A protein surface that mixes nonpolar side chains, acidic groups and exposed backbone poses a chemical problem: a binder must displace water without leaving polar groups short of partners. Here that surface belonged to a glutaredoxin family protein from candidate phyla bacteria, and the binder was a nanobody. All structures and outcomes described are a model's predictions, plausible but untested by experiment.

Target sequence: MSNSTPQIIVYSASWCAFCHAAKQYFDKLGVAYTERDVEQNPQYAEESVEKSGQMGIPVIDINGTVIVGFDRPKIDAALAAAKS

Starting nanobody: QVQLVETGGGLVQPGGSLRLSCTASGFTFSDYDMNWVRQAPGKGLEWLSGILASRGSTYYADSVKGRFTISRDNAKNTLYLQMNSLQPDDTAVYFCAKELWQAISSSHRVPYAKYWGQGTQVTVSS

This is the structural model for those sequences.
């Protein structure tokens, strides 16, 4: 159902290979996401640290579930939960 | 303009010691956490040690814990790395870095800094 589409935010930077891998994974699944670049936008860097408690990226927010890093098992679980 | 200049590298025999220095300019040194990373030939960057902006908290990778000591002198805008008990595996270019981010996966953490120096070569060979 279109009304069960998860809300996904990816905090990222252009230098970050795992951030690119995460975005490619979402593209492969056909899942829409919003990218928030932490290098170009200090307020997004603050948001990422506030949500995750640490300076690592990507930080992936799926319907309020915050995942640190390109952790595919956790991403898959959060996506599955968002569909139910 | 942010500048970081590493010095103190050189050739040392196994078991030897070196002290690296990193002189900083172009920013308020005392406000920022500082880090040491290294890159061995043909390998990626490896984070070694960090020191918080306030004096007191230092952190080390397991590979160097007990052998390396990070310190800073805010009056001189200088970061130090004392390296003892050096082994051939410590051969690398050593960099200091202002502000450190990490690219993270389930199994990897890759350090990144926008500003780091040109590096200083440390070679440990008998």
């Amino acid at each position: 159902m279109s009304n069960s589409t998860p809300q996904i935010i990816v905090y990222s930077a252009s230098w970050c290979a795992f951030c690119h891998a995460a975005k490619q994974y979402f593209d492969k699944l056909g899942v829409a996401y919003t990218e928030r670049d932490v290098e170009q936008n200090p307020q997004y860097a603050e948001e990422s640290v506030e949500k995750s408690g640490q300076m690592g990226i990507p930080v992936i927010d799926i319907n309020g579930t915050v995942i640190v890093g390109f952790d595919r098992p956790k991403i898959d679980a959060a996506l599955a939960a968002a569909k139910s | 303009q942010v500048q970081l200049v590493e010095t103190g590298g050189g050739l040392v025999q196994p078991g030897g010691s070196l002290r690296l220095s990193c002189t900083a300019s172009g920013f308020t040194f005392s406000d920022y956490d500082m880090n040491w990373v290294r890159q061995a030939p043909g390998k990626g960057l490896e984070w070694l040690s960090g020191i918080l902006a306030s004096r007191g908290s230092t952190y080390y990778a397991d590979s160097v814990k007990g052998r390396f000591t990070i310190s800073r002198d805010n009056a001189k805008n200088t970061l130090y790395l004392q390296m003892n008990s050096l082994q051939p595996d410590d051969t690398a270019v050593y960099f200091c870095a202002k502000e450190l981010w990490q690219a993270i996966s389930s199994s990897h953490r890759v350090p990144y800094a926008k500003y780091w120096g040109q590096g200083t070569q440390v070679t440990v060979s008998s």

Residues were numbered sequentially along each chain, without an antibody scheme. At first the binder engaged the target through its CDR3 loop. Each variant was compared with the parent sequence, meaning the best design up to that point.

The first variant, W101M/Y112W, replaced binder Trp101, which lay against target Trp15, Val38, Ala45, Met55 and Ile57, and binder Tyr112, which touched target Trp15. For this pair, predicted binding was far lower. No reliable pose emerged. Methionine may have covered the nonpolar patch poorly, although either edit could have been responsible.

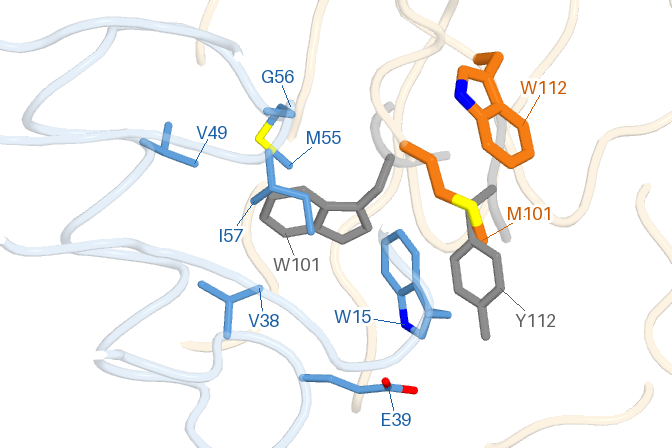
W101M/Y112W, with old side chains gray, new ones orange, and target residues, including Trp15, Val38 and Met55, blue. Each close-up shows one of several predicted models, with close polar atoms joined by dashes; the text follows the consensus of the predictions, so the two can differ.

In S106G/Y112S, the binder gave up the same tyrosine along with Ser106, which touched target Asp71 and shared a backbone hydrogen bond with target Phe70. With these edits, the modelled hold loosened, and the binder's placement became uncertain. Added flexibility from glycine or the loss of aromatic packing could have been the cause.

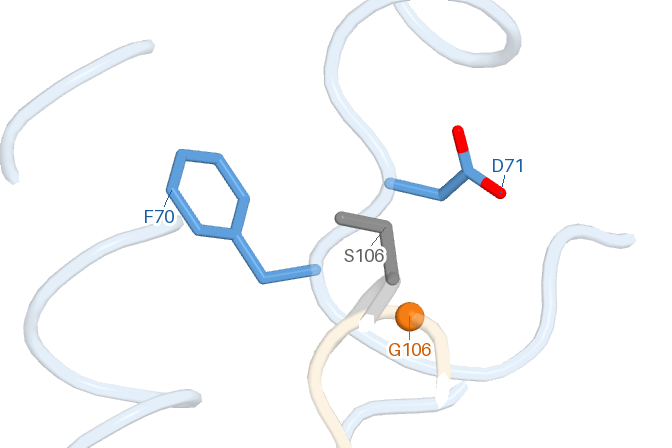
S106G beside target Phe70 and Asp71.

I104E/R109M changed binder Ile104, which nestled against target Gly56, Val68 and Gly69 and bonded backbone to backbone with Ile57 and Phe70. Binder Arg109 only grazed target Gln54. Swapped into the parent sequence, the pair severely impaired predicted binding. No dependable pose remained, plausibly because burying a carboxylate against nonpolar surface is costly.

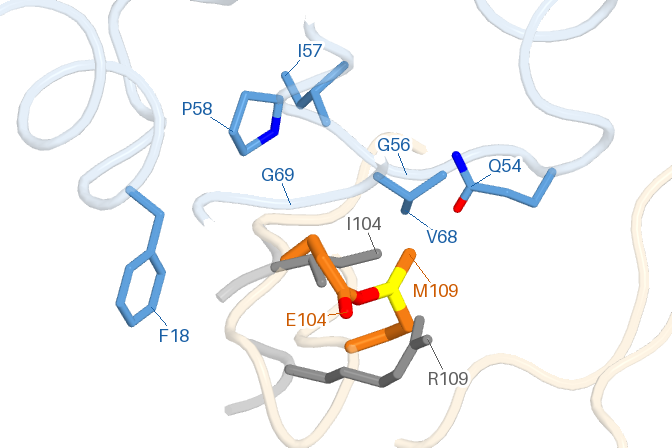
I104E/R109M near target Gln54, Gly56, Ile57 and Val68.

S105D/Y112W altered binder Ser105, which rested on target Phe18, and Tyr112, the partner of target Trp15. For this variant, computed binding was lower. Without a trustworthy pose, the contacts could not explain why, and the starting sequence remained the parent.

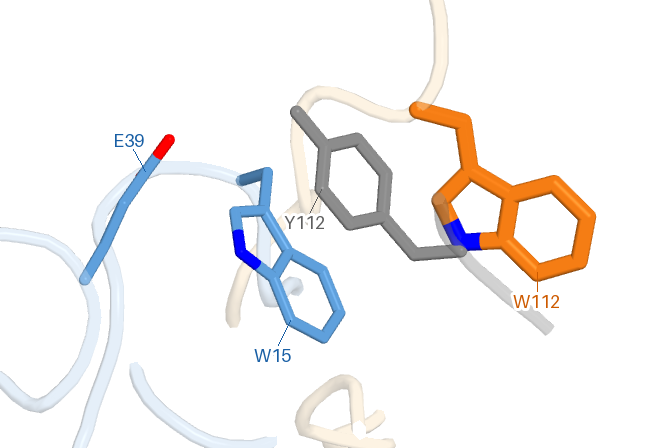
Y112W, laid onto the earlier design's pose, near target Trp15 and Glu39.

D33L/W101I combined an edit at binder Asp33 in CDR1, which had no stable contact, with one at Trp101, which spanned the target's nonpolar patch. With this pair, the predicted hold tightened greatly, and the variant became the parent sequence. The binder shifted: its Leu33 settled on target Ala45 and Met55, while its Ile101 merely brushed target Trp15. Binder Tyr32, Trp47 and Leu52 now reached target Pro42, Met55 and Glu46, respectively. The gain probably came from spreading the interface across CDR1, CDR2 and the framework.

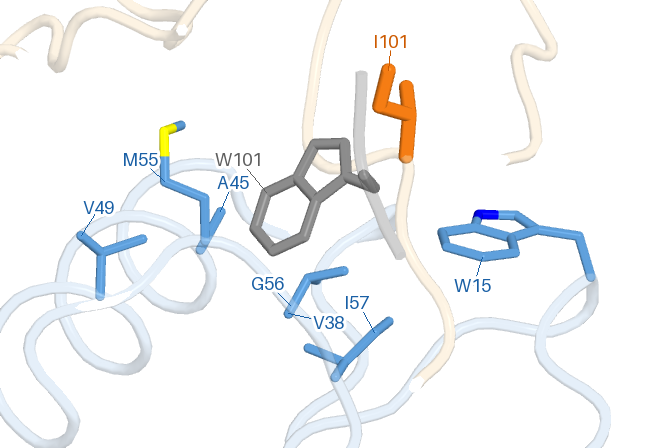
W101I near target Trp15, Val38, Ala45 and Met55.

S54T/E99G changed binder Ser54 in CDR2, now hydrogen-bonded to target Glu46 through backbone and side chain, and binder Glu99, which skimmed target Val38 and Glu39. In the parent sequence, these edits boosted predicted binding, and both were carried forward. Binder Thr54 kept the bonds, while Gly99 made no lasting contact. Removing an acid near target Glu39 may have helped, but that edit was not tested alone.

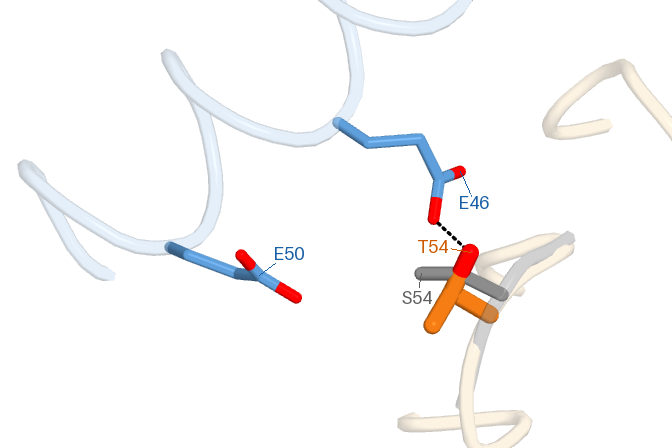
S54T beside target Glu46 and Glu50.

Q102L/H108G replaced binder Gln102, whose backbone paired with that of target Ile57, and binder His108, which leaned on target Phe18. For these edits, modelled binding was lower. Binder Leu102 kept its bond and added packing and a backbone bond with target Met55, but Gly108 lost contact. Binder Ile101 moved onto target Val38, Ala45 and Ile57, while binder Leu100 left the nonpolar patch. The new contacts apparently did not repay those lost.

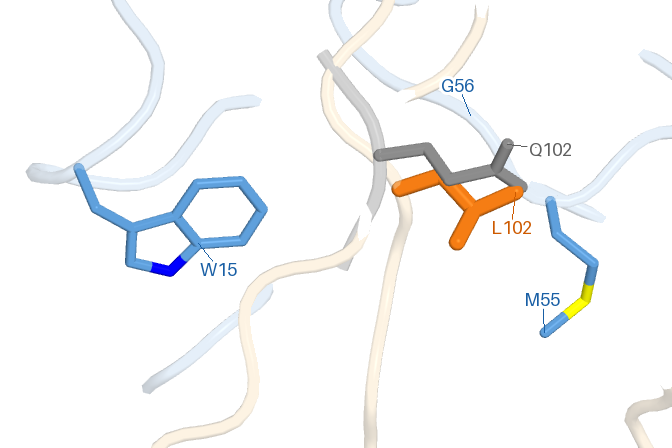
Q102L beside target Trp15, Met55 and Gly56.

L100W/I104F put aromatic rings at binder Leu100, which lay on target Val38, Ala45 and Met55, and binder Ile104, seated against target Gly56, Val68 and Gly69. With them, the computed hold loosened sharply. Binder Trp100 scarcely reached target Met55, and Phe104 preserved the packing but lost the backbone bond to target Phe70. One or both rings were probably too bulky to seat well.

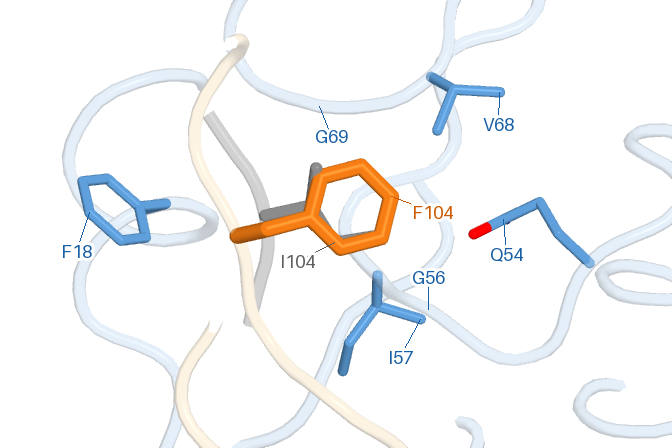
I104F among target Phe18, Gly56, Val68 and Gly69.

T54S/S105D edited binder Thr54, bonded to target Glu46, and binder Ser105, next to target Phe18. Introduced into the parent sequence, the pair left predicted binding about the same and was not kept. Binder Ser54 retained the bonds, and Asp105 touched target Phe18 and Phe70, while binder Ser106 lost its backbone bond to the latter. These changes may have been minor or may have cancelled.

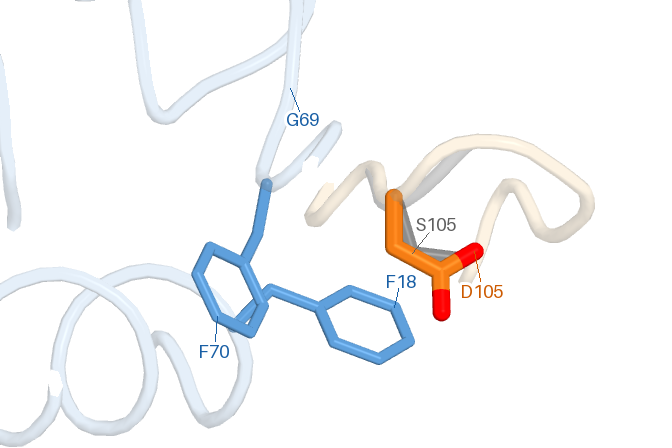
S105D beside target Phe18, Gly69 and Phe70.

A103F/S105V enlarged binder Ala103 and Ser105, both of which sat against target Phe18. For this variant, expected binding was much lower. Binder Phe103 lay on target Met55 and Gly56 instead, and binder Val105 took over target Val68 from binder Ile104. The backbone bonds to target Phe70 disappeared, suggesting that extra bulk had pushed the loop out of register.

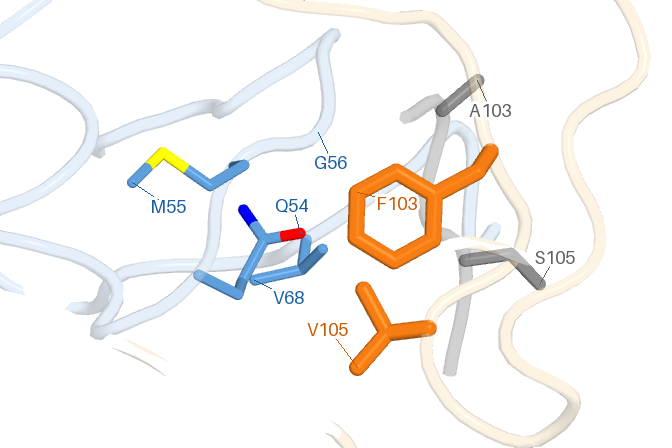
A103F/S105V near target Met55, Gly56 and Val68, with the old binder laid onto the new pose.

T58A/S105D changed binder Thr58, which had no persistent contact, and again Ser105, the neighbor of target Phe18. With this combination, the modelled hold was essentially unchanged, and the parent sequence stayed. Binder Ala58 remained out of contact, and Asp105 again met target Phe18 and Phe70. A short acidic side chain thus seemed tolerable there.

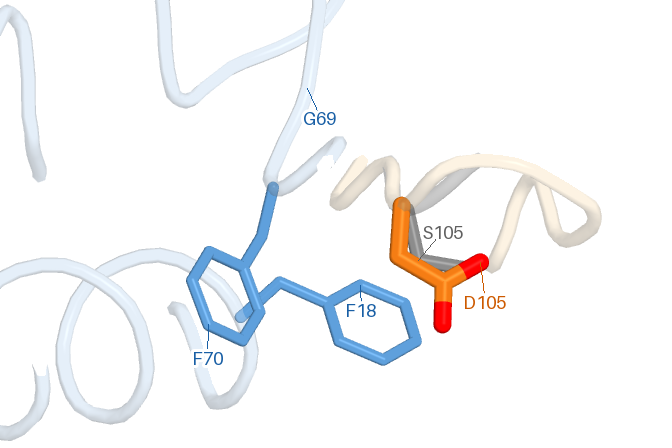
S105D with target Phe18, Gly69 and Phe70 alongside.

T54S/R109N altered binder Thr54 and Arg109, by then hydrogen-bonded to target Glu46 and Gln54, respectively. Placed in the parent sequence, the edits did not appreciably alter computed binding and were dropped. Binder Ser54 kept its bonds, Asn109 lost contact, and Ser106 lost its bond to target Phe70. Neither lost bond appeared essential, perhaps because water could substitute.

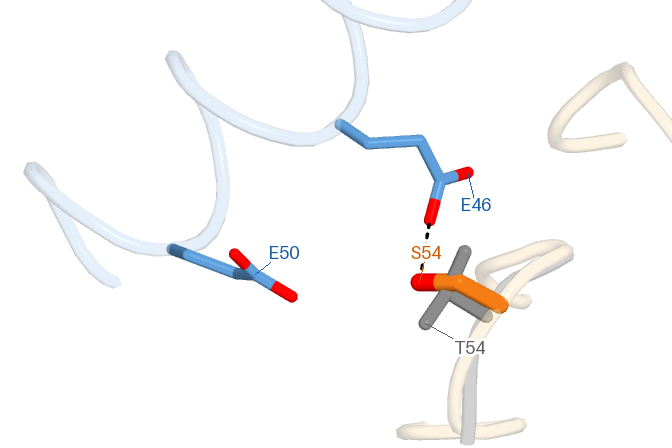
T54S next to target Glu46 and Glu50.

L33I/L100M exchanged two binder leucines that shared target Ala45 and Met55, with Leu100 also touching target Val38. For this pair, predicted binding was steady, and the parent sequence was retained. Binder Ile33 added target Glu46, binder Met100 added target Val49 and Gly56, and binder Ala103 reached target Trp15, but binder Ser106 lost its backbone bond. The patch seemed to accept similar nonpolar side chains without rewarding extra contacts.

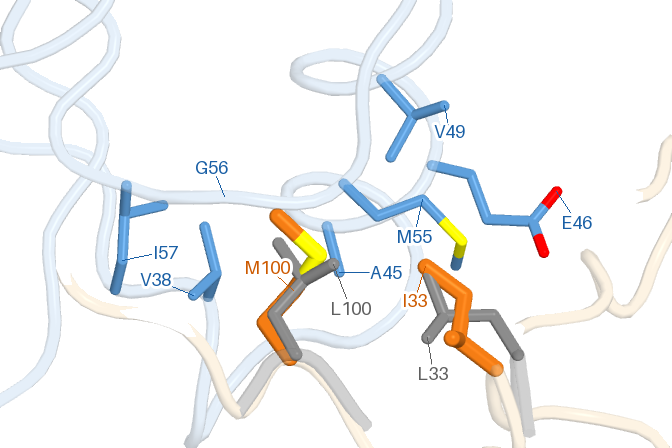
L33I/L100M among target Val38, Ala45, Val49 and Met55.

T54S/P111I changed binder Thr54, the partner of target Glu46, and binder Pro111, which had no regular contact. With these edits, the predicted hold tightened, and both entered the parent sequence. Binder Ser54 bonded as threonine had, and Ile111 made no stable contact, so the contacts did not explain the gain. Since earlier variants containing T54S were neutral, an effect of P111I on loop shape was plausible but unproven.

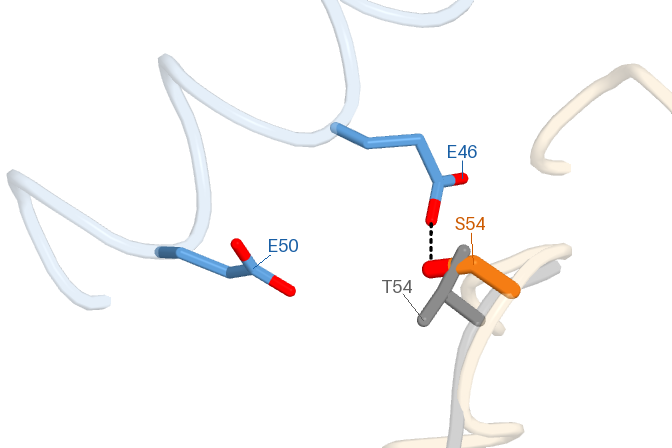
T54S with target Glu46 and Glu50 alongside.

S54K/L100I replaced binder Ser54, bonded to target Glu46, and binder Leu100, on target Val38, Ala45 and Met55. Swapped into the parent sequence, the pair made little difference to modelled binding and was not adopted. Binder Lys54 kept only the backbone bond, and Ile100 traded target Met55 for Gly56 and Ile57. Positive charge near the target's acids may have offset the missing hydroxyl.

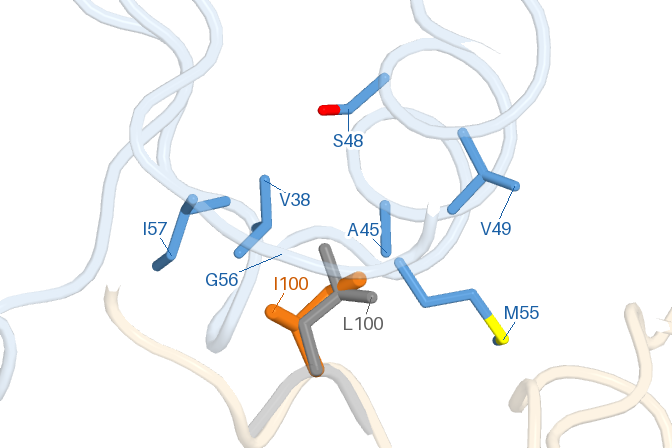
L100I among target Val38, Ala45, Gly56 and Ile57.

L33D/T58A edited binder Leu33, which covered target Ala45 and Met55, and the noncontacting binder Thr58. For this variant, predicted binding was far lower. Binder Asp33 still touched target Met55 but brought its negative charge close to target Glu46, while binder Ala58 stayed clear. Because T58A had been tolerated in another variant, repulsion and lost nonpolar packing at position 33 were the likely causes.

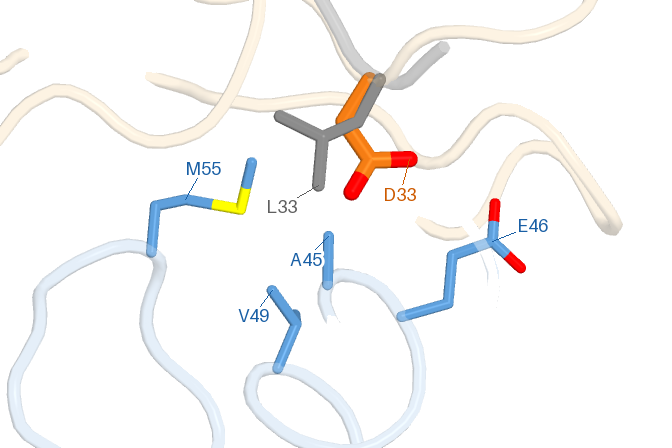
L33D beside target Ala45, Glu46, Val49 and Met55.

The best design overall came from the T54S/P111I variant and was predicted to bind far better than the start. With position 54 back at serine, its net edits were D33L/E99G/W101I/P111I.

Final nanobody: QVQLVETGGGLVQPGGSLRLSCTASGFTFSDYLMNWVRQAPGKGLEWLSGILASRGSTYYADSVKGRFTISRDNAKNTLYLQMNSLQPDDTAVYFCAKGLIQAISSSHRVIYAKYWGQGTQVTVSS

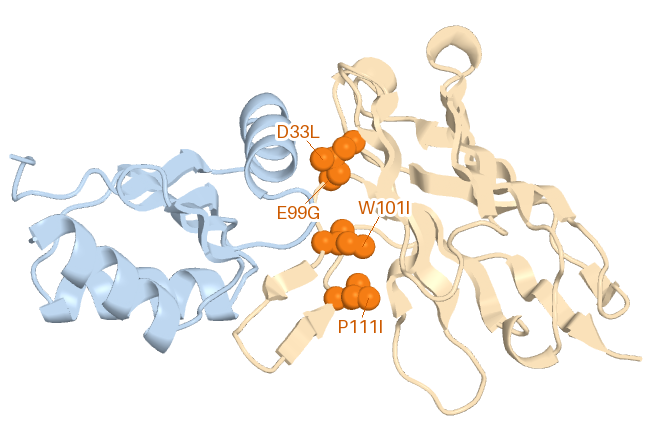
The whole final complex, with the target pale blue, the binder pale orange, and side chains that differ from the start as orange spheres.

The predictions favored a binder that matched three parts of this target. The nonpolar patch around target Val38, Ala45 and Met55 suited medium-sized nonpolar side chains at binder positions 33 and 100, supported by binder Trp47 and Tyr59. The exposed backbone at target Ile57 and Phe70 paired with the backbone of binder Gln102, Ile104 and Ser106. That loop fared best with isoleucine at 104, small residues at 103 and 105, and its His108 and Tyr112 left against target Phe18 and Trp15. The acidic helix took polar partners, with binder Ala53 and Ser54 hydrogen-bonding to target Glu46 and binder Arg55 forming a salt bridge with target Glu50. Position 54 also accepted threonine or lysine.

Although paired edits left individual blame uncertain, the predictions disfavored variants with acids at binder positions 33 or 104, large rings at 100, 103 or 104, or glycine at 106 or 108. They favored side chains that fitted the nonpolar surface while keeping the CDR3 backbone in register.